# Tuning a nanobody against a core-binding domain protein

The target is a core-binding (CB) domain-containing protein from Bacillaceae.

Target sequence: MCNEMQIVNFEKHLVKNGYSNLVIGQYIRKAKEFLKYKDTYSVQWTDYEELKQVISKYLKNTPLSAQKSTIQAALHAYYSQVLFYV

Starting nanobody, numbered sequentially along the chain: QVQLQESGGGLVQAGGSLRLSCAASGGTLGFPILAWFRQAPGKAREFAAGIIVLFDSTDYEDSVKGRFTISRDNAKNTMYLQMNSLKPEDTAVYYCAAVRSSDSLKPSRRGLYDYWGKGTQVTVSS

Predicted starting complex, target first:
């Protein structure tokens, strides 16, 4: 599944769960920025250990704690949709 | 269907250690949030330890902090609770739990959890 389809599905998830348009925009932006960063590592979304290491490095490059908190919330919400279908 | 199975419970003397295991059958432990809860006789089921898998971010109830350690072994598809310096008040049925999908970053919230094991008894004698 390409990043663009996953982002569309993520936006639908955020709408369904009642997020404000402001928060939806923030989360989509943070997810896209991370996906662009991640693409340089050729990591598959199902490889948890490599994905976690890439996320950890990305967060270390983010000096402001408020931006880190938003990135963590966005990525947790994003990958919770991508990693699990039950 | 994914089912969770705990093991490693038993009788142990105060000051001793136990390691609980939680394995998934019918699937993997590929859940975004995993936790251990416990229920002492006559009490509500309470949060003991949890992990946000994507960040390896752990959280512990104050009464177990420093004594209990939650961990995962991805190769074995297993979550663990290492319990050291056990006390009689740690006597409880211990449950592993998993969240199917949630945006929450707070694993202590009991209402998040979709999957529960059947529990394993831990008894700490004085």
């Amino acid at each position: 599944m390409c990043n663009e389809m996953q982002i569309v599905n993520f936006e639908k998830h955020l709408v369904k769960n009642g997020y404000s348009n402001l928060v939806i925009g923030q989360y989509i932006r943070k997810a896209k920025e991370f996906l662009k960063y991640k693409d340089t590592y050729s990591v598959q979304w199902t490889d948890y250990e490599e994905l976690k290491q890439v996320i950890s490095k990305y967060l270390k490059n983010t000096p402001l704690s408020a931006q880190k908190s938003t990135i963590q919330a966005a990525l947790h919400a994003y990958y919770s949709q991508v990693l699990f279908y039950v | 269907q994914v089912q969770l199975q705990e093991s490693g419970g038993g009788l142990v003397q105060a000051g001793g250690s136990l390691r609980l295991s939680c394995a998934a059958s019918g699937g993997t432990l590929g859940f975004p949030i995993l936790a251990w809860f416990r229920q002492a006789p006559g009490k509500a089921r309470e949060f003991a330890a949890g992990i946000i898998v994507l960040f390896d971010s752990t959280d512990y109830e104050d009464s177990v902090k420093g004594r209990f350690t939650i961990s995962r072994d991805n190769a074995k598809n297993t979550m663990y609770l290492q319990m050291n310096s056990l006390k009689p008040e740690d006597t409880a049925v211990y449950y592993c739990a998993a969240v199917r999908s949630s945006d929450s970053l707070k694993p202590s919230r009991r209402g998040l959890y979709d999957y529960w094991g059947k529990g394993t008894q831990v008894t700490v004698s004085s």

All structures and outcomes here are computed predictions, with no confirmation by experiment.

## 1. Candidate p.Gly30Arg

The predicted consequence of p.Gly30Arg is stronger binding. In the binder's CDR1 loop, glycine only grazes target Phe84, whereas arginine rests against target Tyr48. Its long side chain probably helps by reaching an aromatic surface that glycine cannot. This becomes the best design so far.

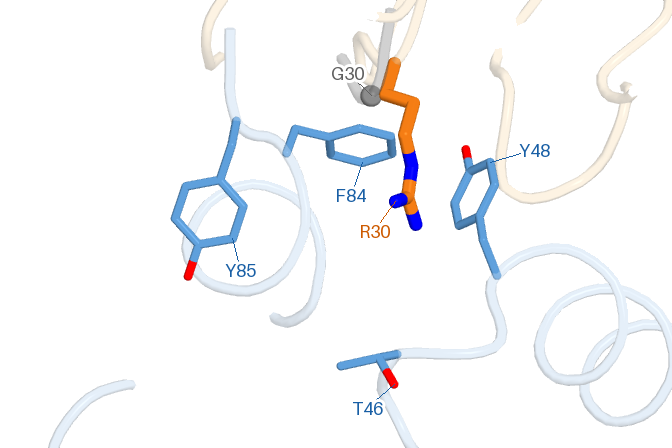
The p.Gly30Arg site, with the old residue in gray, the new in orange, and target Thr46, Tyr48, Phe84 and Tyr85 in blue. The close-ups each come from a single predicted structure, whose polar contacts are dashed; a bond that most other predictions lack is treated as absent in the text.

## 2. Candidate p.Ser57Lys

Between the best design so far and its p.Ser57Lys variant, neither is predicted to bind better. At this CDR2 position, both serine and lysine lack a lasting target contact, so the added charge seems to find no partner. Serine stays.

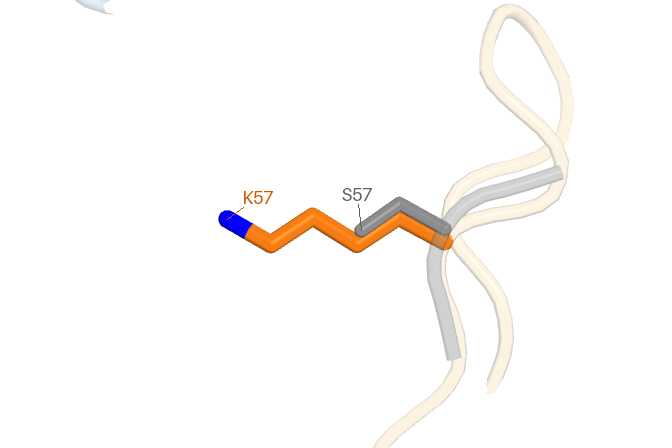
The p.Ser57Lys site, with no target residue near enough to draw.

## 3. Candidate p.Leu54Met + p.Phe55Leu + p.Ser102Tyr + p.Asp103Gly

For this variant, we'd expect far weaker binding than for the best design so far. Beforehand, CDR2's Leu54 and Phe55 cover a largely hydrophobic patch around target Ile55. In CDR3, Ser102 makes backbone hydrogen bonds to target His76 and Ser80, and Asp103 hydrogen-bonds to target His13 and Tyr19. The variant cannot be placed reliably on the target and is dropped, with no single substitution identifiable as the cause.

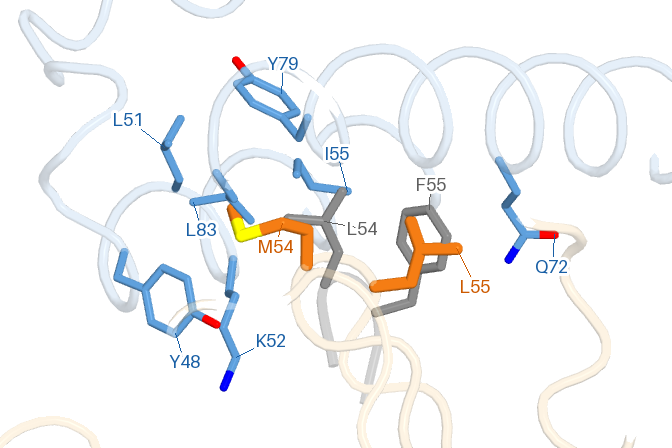
Substitutions p.Leu54Met + p.Phe55Leu among target residues including Ile55, Gln72 and Tyr79.

## 4. Candidate p.Arg30Asp

With p.Arg30Asp, the modelled nanobody appears to bind less tightly. Aspartate lies against target Phe84 and gives up arginine's contact with target Tyr48. A short, negative side chain is plausibly a poorer partner for these aromatic rings, so arginine remains.

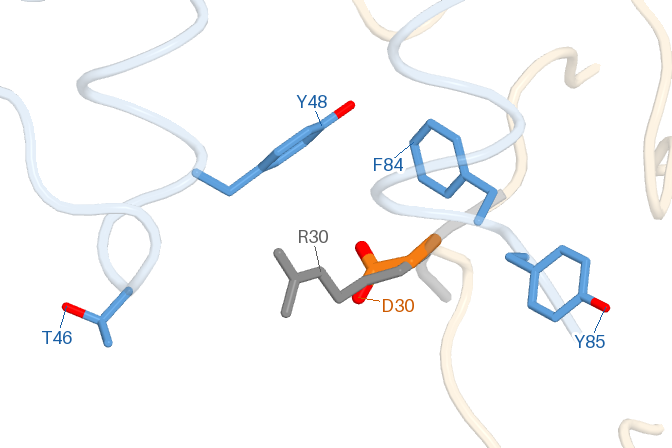
Substitution p.Arg30Asp beside target Thr46, Tyr48, Phe84 and Tyr85.

## 5. Candidate p.Val53Ile

The computed result of p.Val53Ile is essentially preserved binding. Both branched hydrophobic residues sit against target Tyr48 from CDR2, and the loss of packing between framework Asn74 and target Glu49 carries no evident cost. Valine is kept.

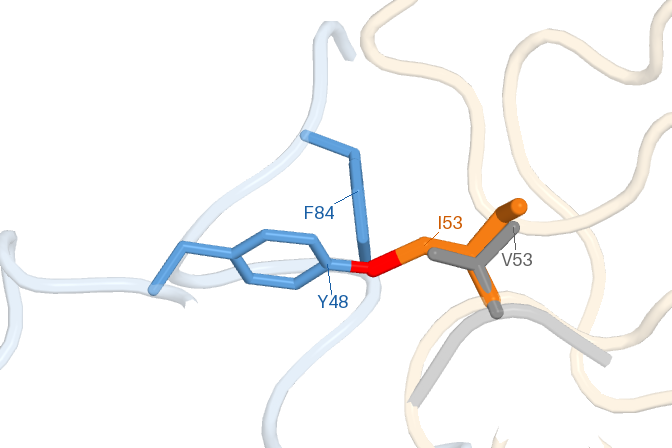
Substitution p.Val53Ile near target Tyr48 and Phe84.

## 6. Candidate p.Val53Ile + p.Asp56Phe + p.Ser104Asp + p.Leu105Tyr

Of this variant and the best design so far, the latter is by far the better predicted binder, and it stays. Binder Asp56 can no longer supply its salt bridge to target Lys52, and two CDR3 residues that meet target His76 change too. No dependable arrangement emerges to show new contacts. Since p.Val53Ile is neutral alone, suspicion falls on the other three.

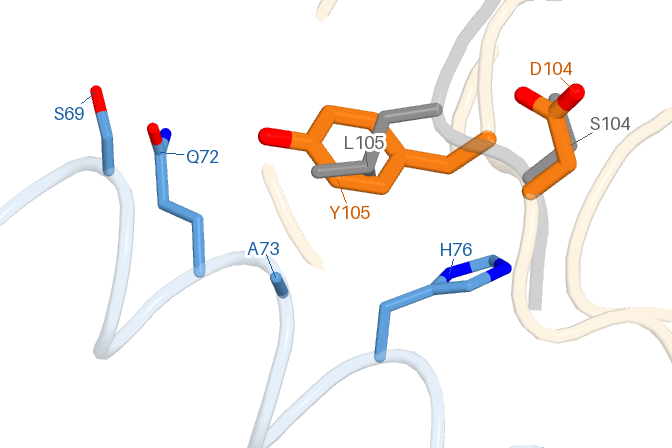
Substitutions p.Ser104Asp + p.Leu105Tyr with target Ser69, Gln72, Ala73 and His76.

## 7. Candidate p.Arg30Ile + p.Pro32Trp + p.Leu54Tyr + p.Ser102Tyr

Here we'd expect binding far below that of the best design so far. The arginine touching target Tyr48 is gone, and large aromatics replace binder Pro32 and Ser102, both at target Ser80, and binder Leu54 on the hydrophobic patch. Crowding is plausible, but the modelled complex is too uncertain to show it. None is retained.

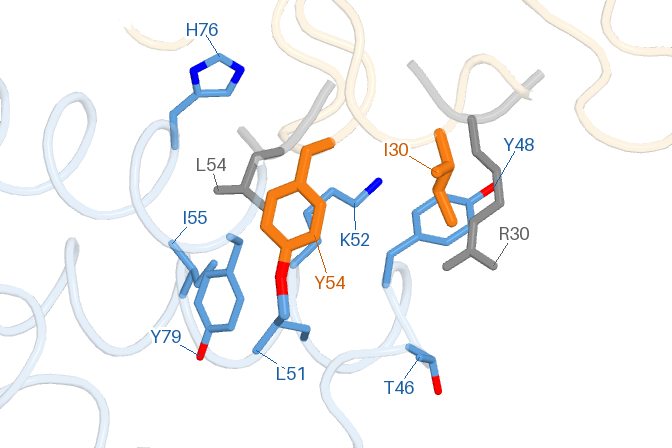
Substitutions p.Arg30Ile + p.Leu54Tyr among target residues including Tyr48, Ile55 and Tyr79.

## 8. Candidate p.Leu105Met

With p.Leu105Met, the nanobody is predicted to bind more tightly. In CDR3, methionine keeps leucine's contacts with target Ala73 and His76 and also reaches Gln72, probably because it is unbranched and flexible. Other packing shifts too: binder Leu54 gains target Leu51, and binder Pro32 trades target Phe84 for Leu83. The substitution is carried forward.

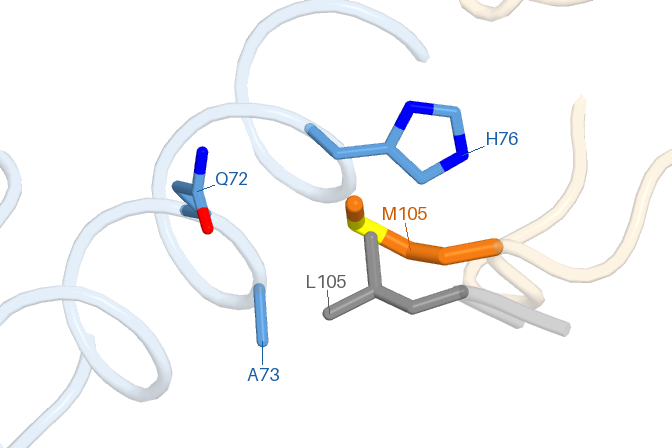
Substitution p.Leu105Met beside target Gln72, Ala73 and His76.

## 9. Candidate p.Pro32Glu

The predicted consequence of p.Pro32Glu is greatly weakened binding. In CDR1, glutamate adds a hydrogen bond to target Ser80 but loses proline's contact with target Leu83. Binder Ile33 also leaves target His76, and binder Leu54 shifts from target Leu51 and Leu75 to Tyr48. The new bond may not repay the cost of putting a charge beside nonpolar surface. The candidate is discarded.

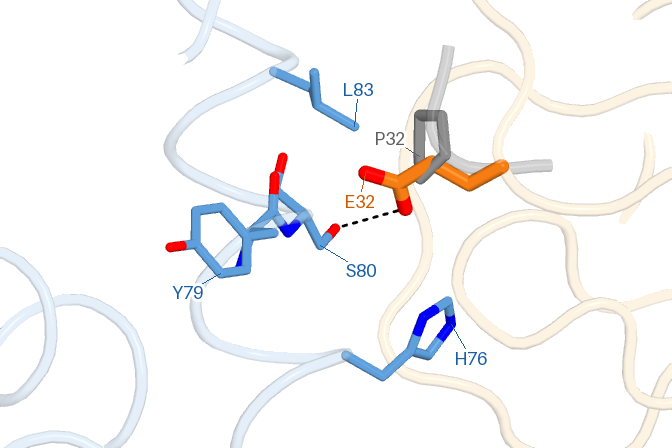
Substitution p.Pro32Glu with target His76, Tyr79, Ser80 and Leu83.

## 10. Candidate p.Pro32His + p.Asp56Gln + p.Ser101Gln + p.Asp103His

Between this variant and the best design so far, predicted binding strongly favors the existing design, which stays. Binder His32 hydrogen-bonds to target His76, binder Gln101 to the backbone of target Ser80, and binder His103 to target His13, Tyr19 and Ser80. However, neutral Gln56 forfeits the binder's salt bridge to target Lys52. That loss could outweigh the new bonds, though these substitutions cannot be judged separately.

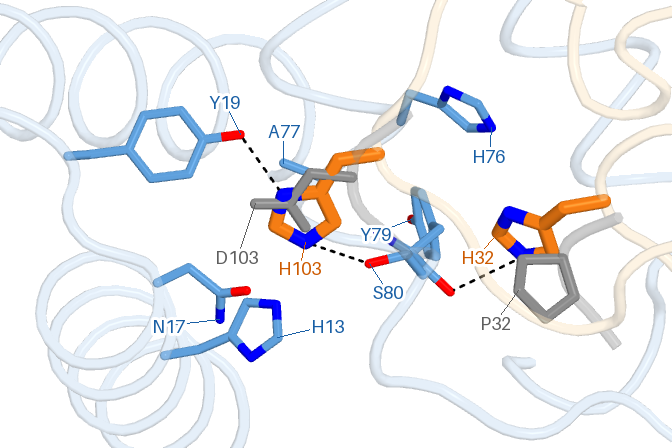
Substitutions p.Pro32His + p.Asp103His among target residues including His13, Tyr19, His76 and Ser80.

## 11. Candidate p.Asp56Trp

For p.Asp56Trp, we'd expect much weaker binding. Aspartate in CDR2 nestles against target Lys52 and pairs with its positive charge, while tryptophan hardly meets it. Some packing elsewhere also disappears, including binder Pro32 on target Leu83. This lone substitution suggests that bulk cannot replace the charge pair, and aspartate remains.

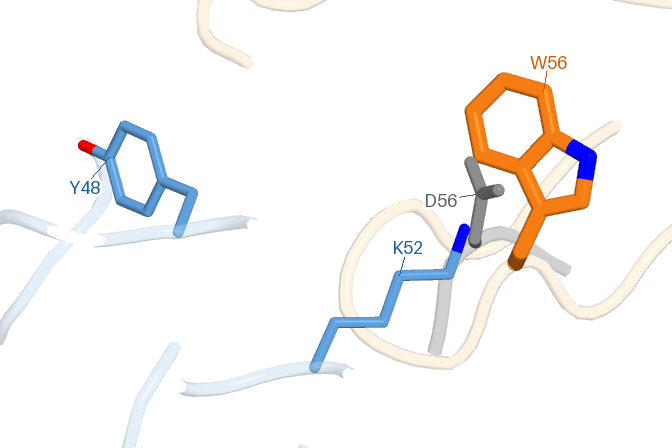
Substitution p.Asp56Trp near target Tyr48 and Lys52.

## 12. Candidate p.Phe55Ser

With p.Phe55Ser, the modelled nanobody appears to bind far less tightly. The CDR2 phenylalanine spans target Ile55, Leu59, Gln72 and His76, a surface that small, polar serine is unlikely to cover. The variant has no trustworthy placement, consistent with losing a hydrophobic anchor. Phenylalanine stays.

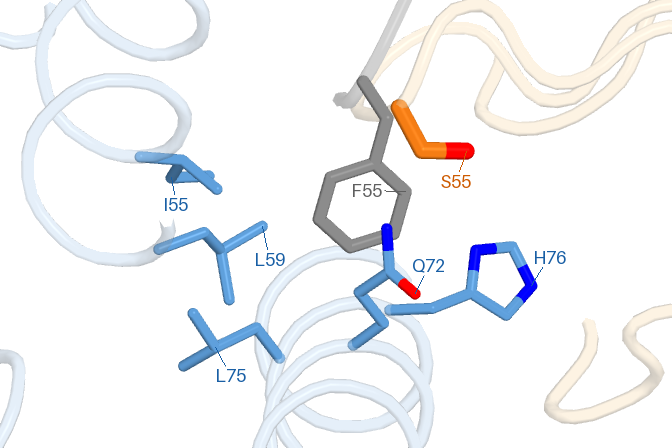
Substitution p.Phe55Ser with target Ile55, Leu59, Gln72, Leu75 and His76.

## 13. Candidate p.Pro32Leu

The computed result of p.Pro32Leu is roughly unchanged binding. Leucine keeps proline's contact with target Ser80 and exchanges target Leu83 for His76, while neighboring CDR1 residues gain hydrogen bonds. Binder Leu54 loses target Leu75, as with p.Pro32Glu, so that loss alone is unlikely to explain glutamate's penalty. Leucine is not adopted.

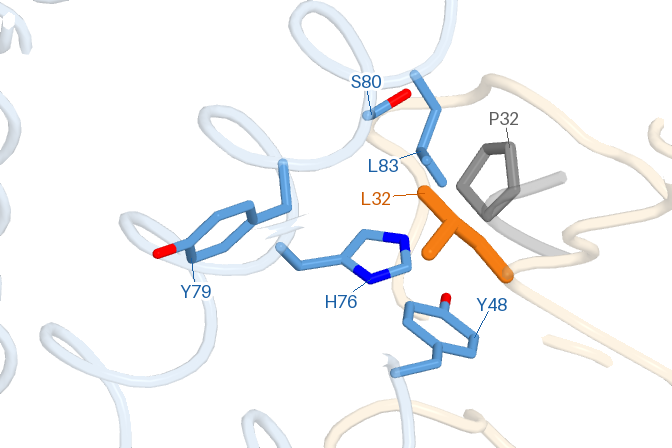
Substitution p.Pro32Leu beside target Tyr48, His76, Tyr79, Ser80 and Leu83.

## 14. Candidate p.Val99Ala + p.Ser101Pro + p.Ser104Thr + p.Met105Leu

Of this CDR3 variant and the best design so far, the latter is the better predicted binder and is kept. Binder position 99 still lacks a steady contact, and Thr104 preserves the backbone hydrogen bond to target His76. Proline loses serine's bond to target Gln81, and leucine no longer reaches target Gln72. Undoing candidate 8 probably contributes to the decline.

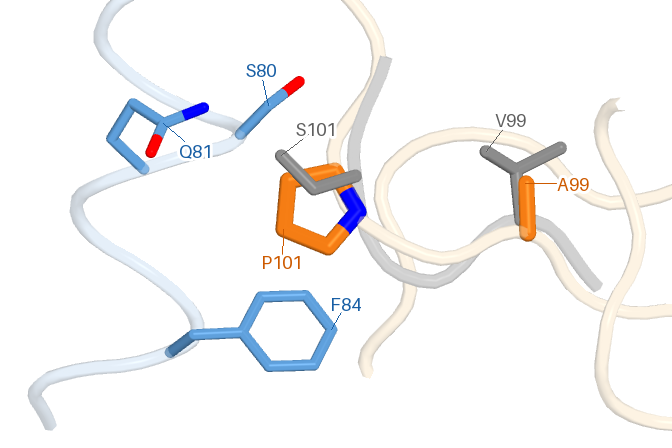
Substitutions p.Val99Ala + p.Ser101Pro with target Ser80, Gln81 and Phe84.

## 15. Candidate p.Leu29Gly + p.Pro32Thr + p.Ile33Leu + p.Gly111Glu

For this combination, we'd expect stronger binding than for the best design so far. Direct contacts do not explain why: in CDR1, Thr32 rests on target Ser80, and Gly29 and Leu33 merely brush target Val86 and His76 respectively. CDR3's Glu111 has no steady partner.

Elsewhere, binder Val53 gains a backbone hydrogen bond to target Lys52, binder Ser101 bonds to target Ser80, and binder Leu54 swaps target Leu51 for Tyr48. The loops may be settling differently. All four substitutions are carried forward, with none credited individually.

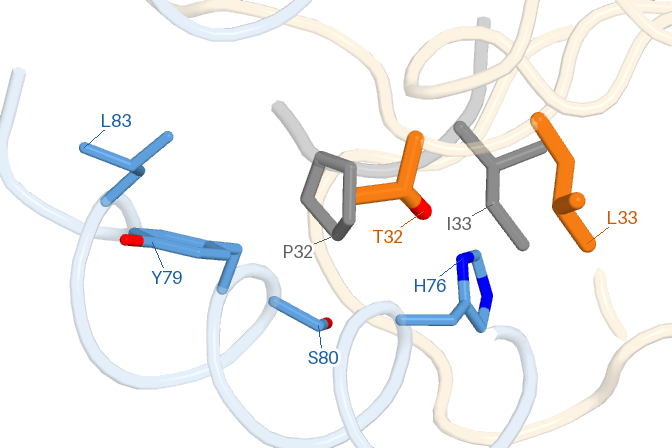
Substitutions p.Pro32Thr + p.Ile33Leu near target His76, Tyr79, Ser80 and Leu83.

## 16. Candidate p.Leu54Trp

With p.Leu54Trp, the nanobody is predicted to bind much less tightly. Tryptophan loses target Leu75 but adds Leu51, Lys52 and Leu83. Meanwhile, hydrogen bonds vanish between binder Val53 and target Lys52, and from binder Ser101 and Ser102 to target Ser80. The larger ring seems to gain its contacts by disturbing the surrounding fit. Leucine remains.

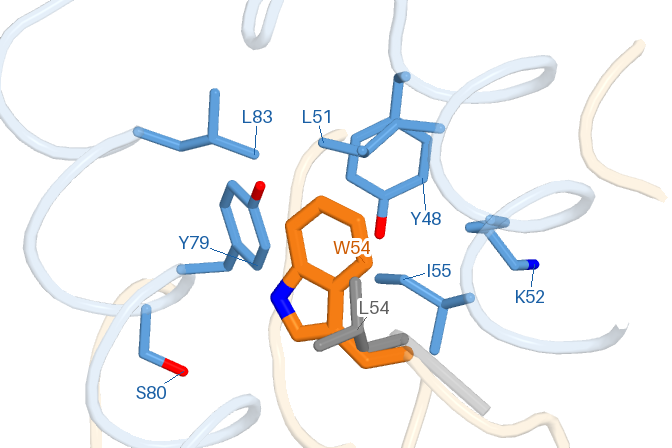
Substitution p.Leu54Trp among target residues including Leu51, Lys52, Tyr79 and Leu83.

## 17. Candidate p.Ser101Thr

The predicted consequence of p.Ser101Thr is largely preserved binding. Threonine keeps this CDR3 position's packing against target Phe84 without serine's hydrogen bonding to target Ser80, which suggests that bonding is dispensable. Serine is nevertheless kept.

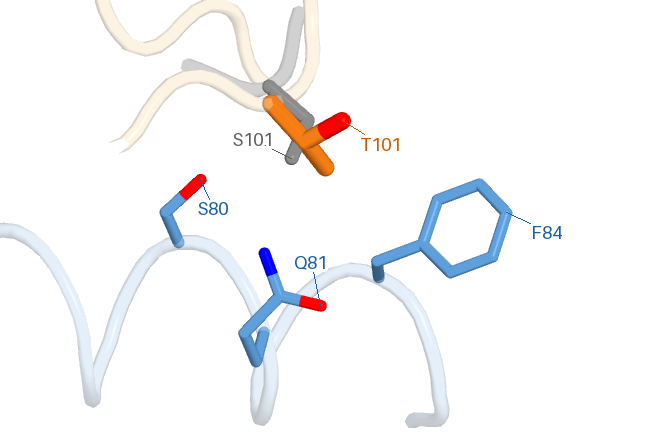
Substitution p.Ser101Thr beside target Ser80, Gln81 and Phe84.

## 18. Candidate p.Thr28His

Between the best design so far and its p.Thr28His variant, neither has a clear lead in predicted binding. This CDR1 position makes no persistent target contact with either side chain, which probably explains the tolerance. Threonine stays.

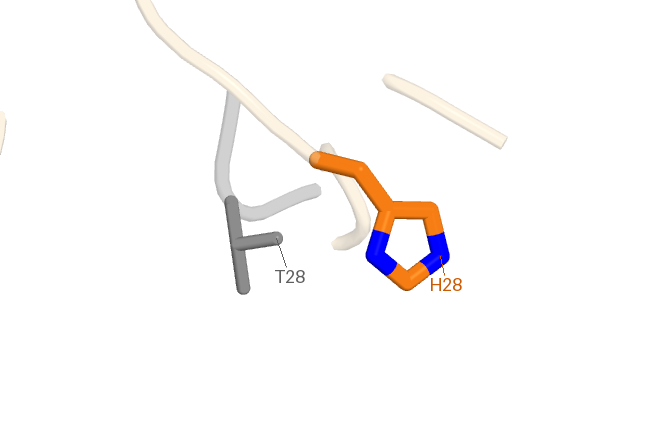
The p.Thr28His site, with no target residue close enough to show.

## 19. Candidate p.Arg30Gly

For p.Arg30Gly, we'd expect weaker binding. Glycine gives up target Tyr48 and only skims Phe84, while binder Val53 loses its backbone hydrogen bond to target Lys52. Arginine thus seems to remain useful in the remodelled CDR1, and it is retained.

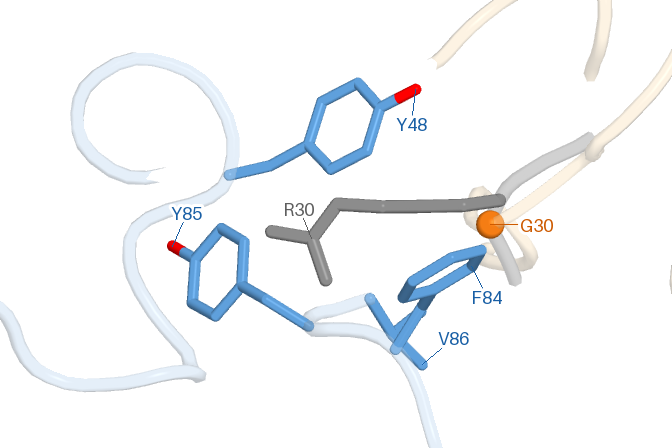
Substitution p.Arg30Gly with target Tyr48, Phe84, Tyr85 and Val86.

## What the predictions favor

The best design overall carries p.Leu29Gly + p.Gly30Arg + p.Pro32Thr + p.Ile33Leu + p.Leu105Met + p.Gly111Glu. It is predicted to bind far better than the starting nanobody, with moderate confidence in the modelled interface.

Final sequence: QVQLQESGGGLVQAGGSLRLSCAASGGTGRFTLLAWFRQAPGKAREFAAGIIVLFDSTDYEDSVKGRFTISRDNAKNTMYLQMNSLKPEDTAVYYCAAVRSSDSMKPSRRELYDYWGKGTQVTVSS

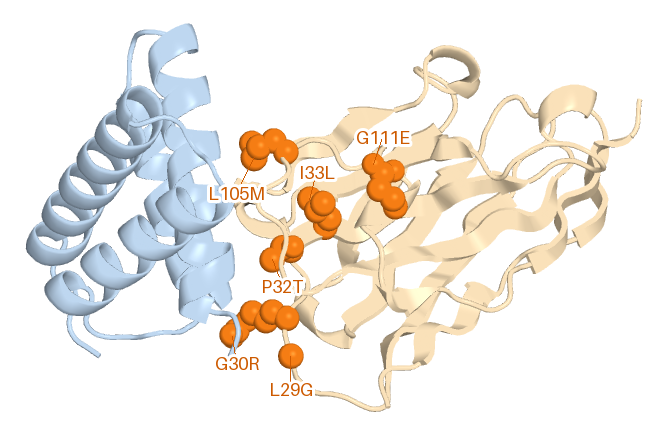
The whole final complex, with the target in pale blue, the binder in pale orange, and side chains that differ from the start as orange spheres.

The predictions favor a hydrophobic center in CDR2: a medium-sized Leu54 against target Tyr48, Ile55, Leu75 and Tyr79, and an aromatic Phe55 against target Ile55, Leu59, Gln72 and His76. Beside them, negatively charged Asp56 pairs with target Lys52. Long, flexible side chains extend the interface, with binder Arg30 reaching target Tyr48 and binder Met105 reaching target Gln72.

CDR3 also supplies hydrogen bonds, including backbone bonds from Ser102 and Ser104 to target His76 and bonds from Asp103 to target His13 and Tyr19. These binder residues are only changed in groups, so their individual needs remain uncertain. Binder position 32 accepts uncharged proline or leucine, and threonine in combination, while positions 28, 53, 57 and 101 tolerate the single substitutions tried.

In the binder, the predictions argue against glycine or aspartate at 30, glutamate at 32, tryptophan at 54 or 56, and serine at 55. They favor extra contacts that leave the hydrophobic center and the salt bridge intact.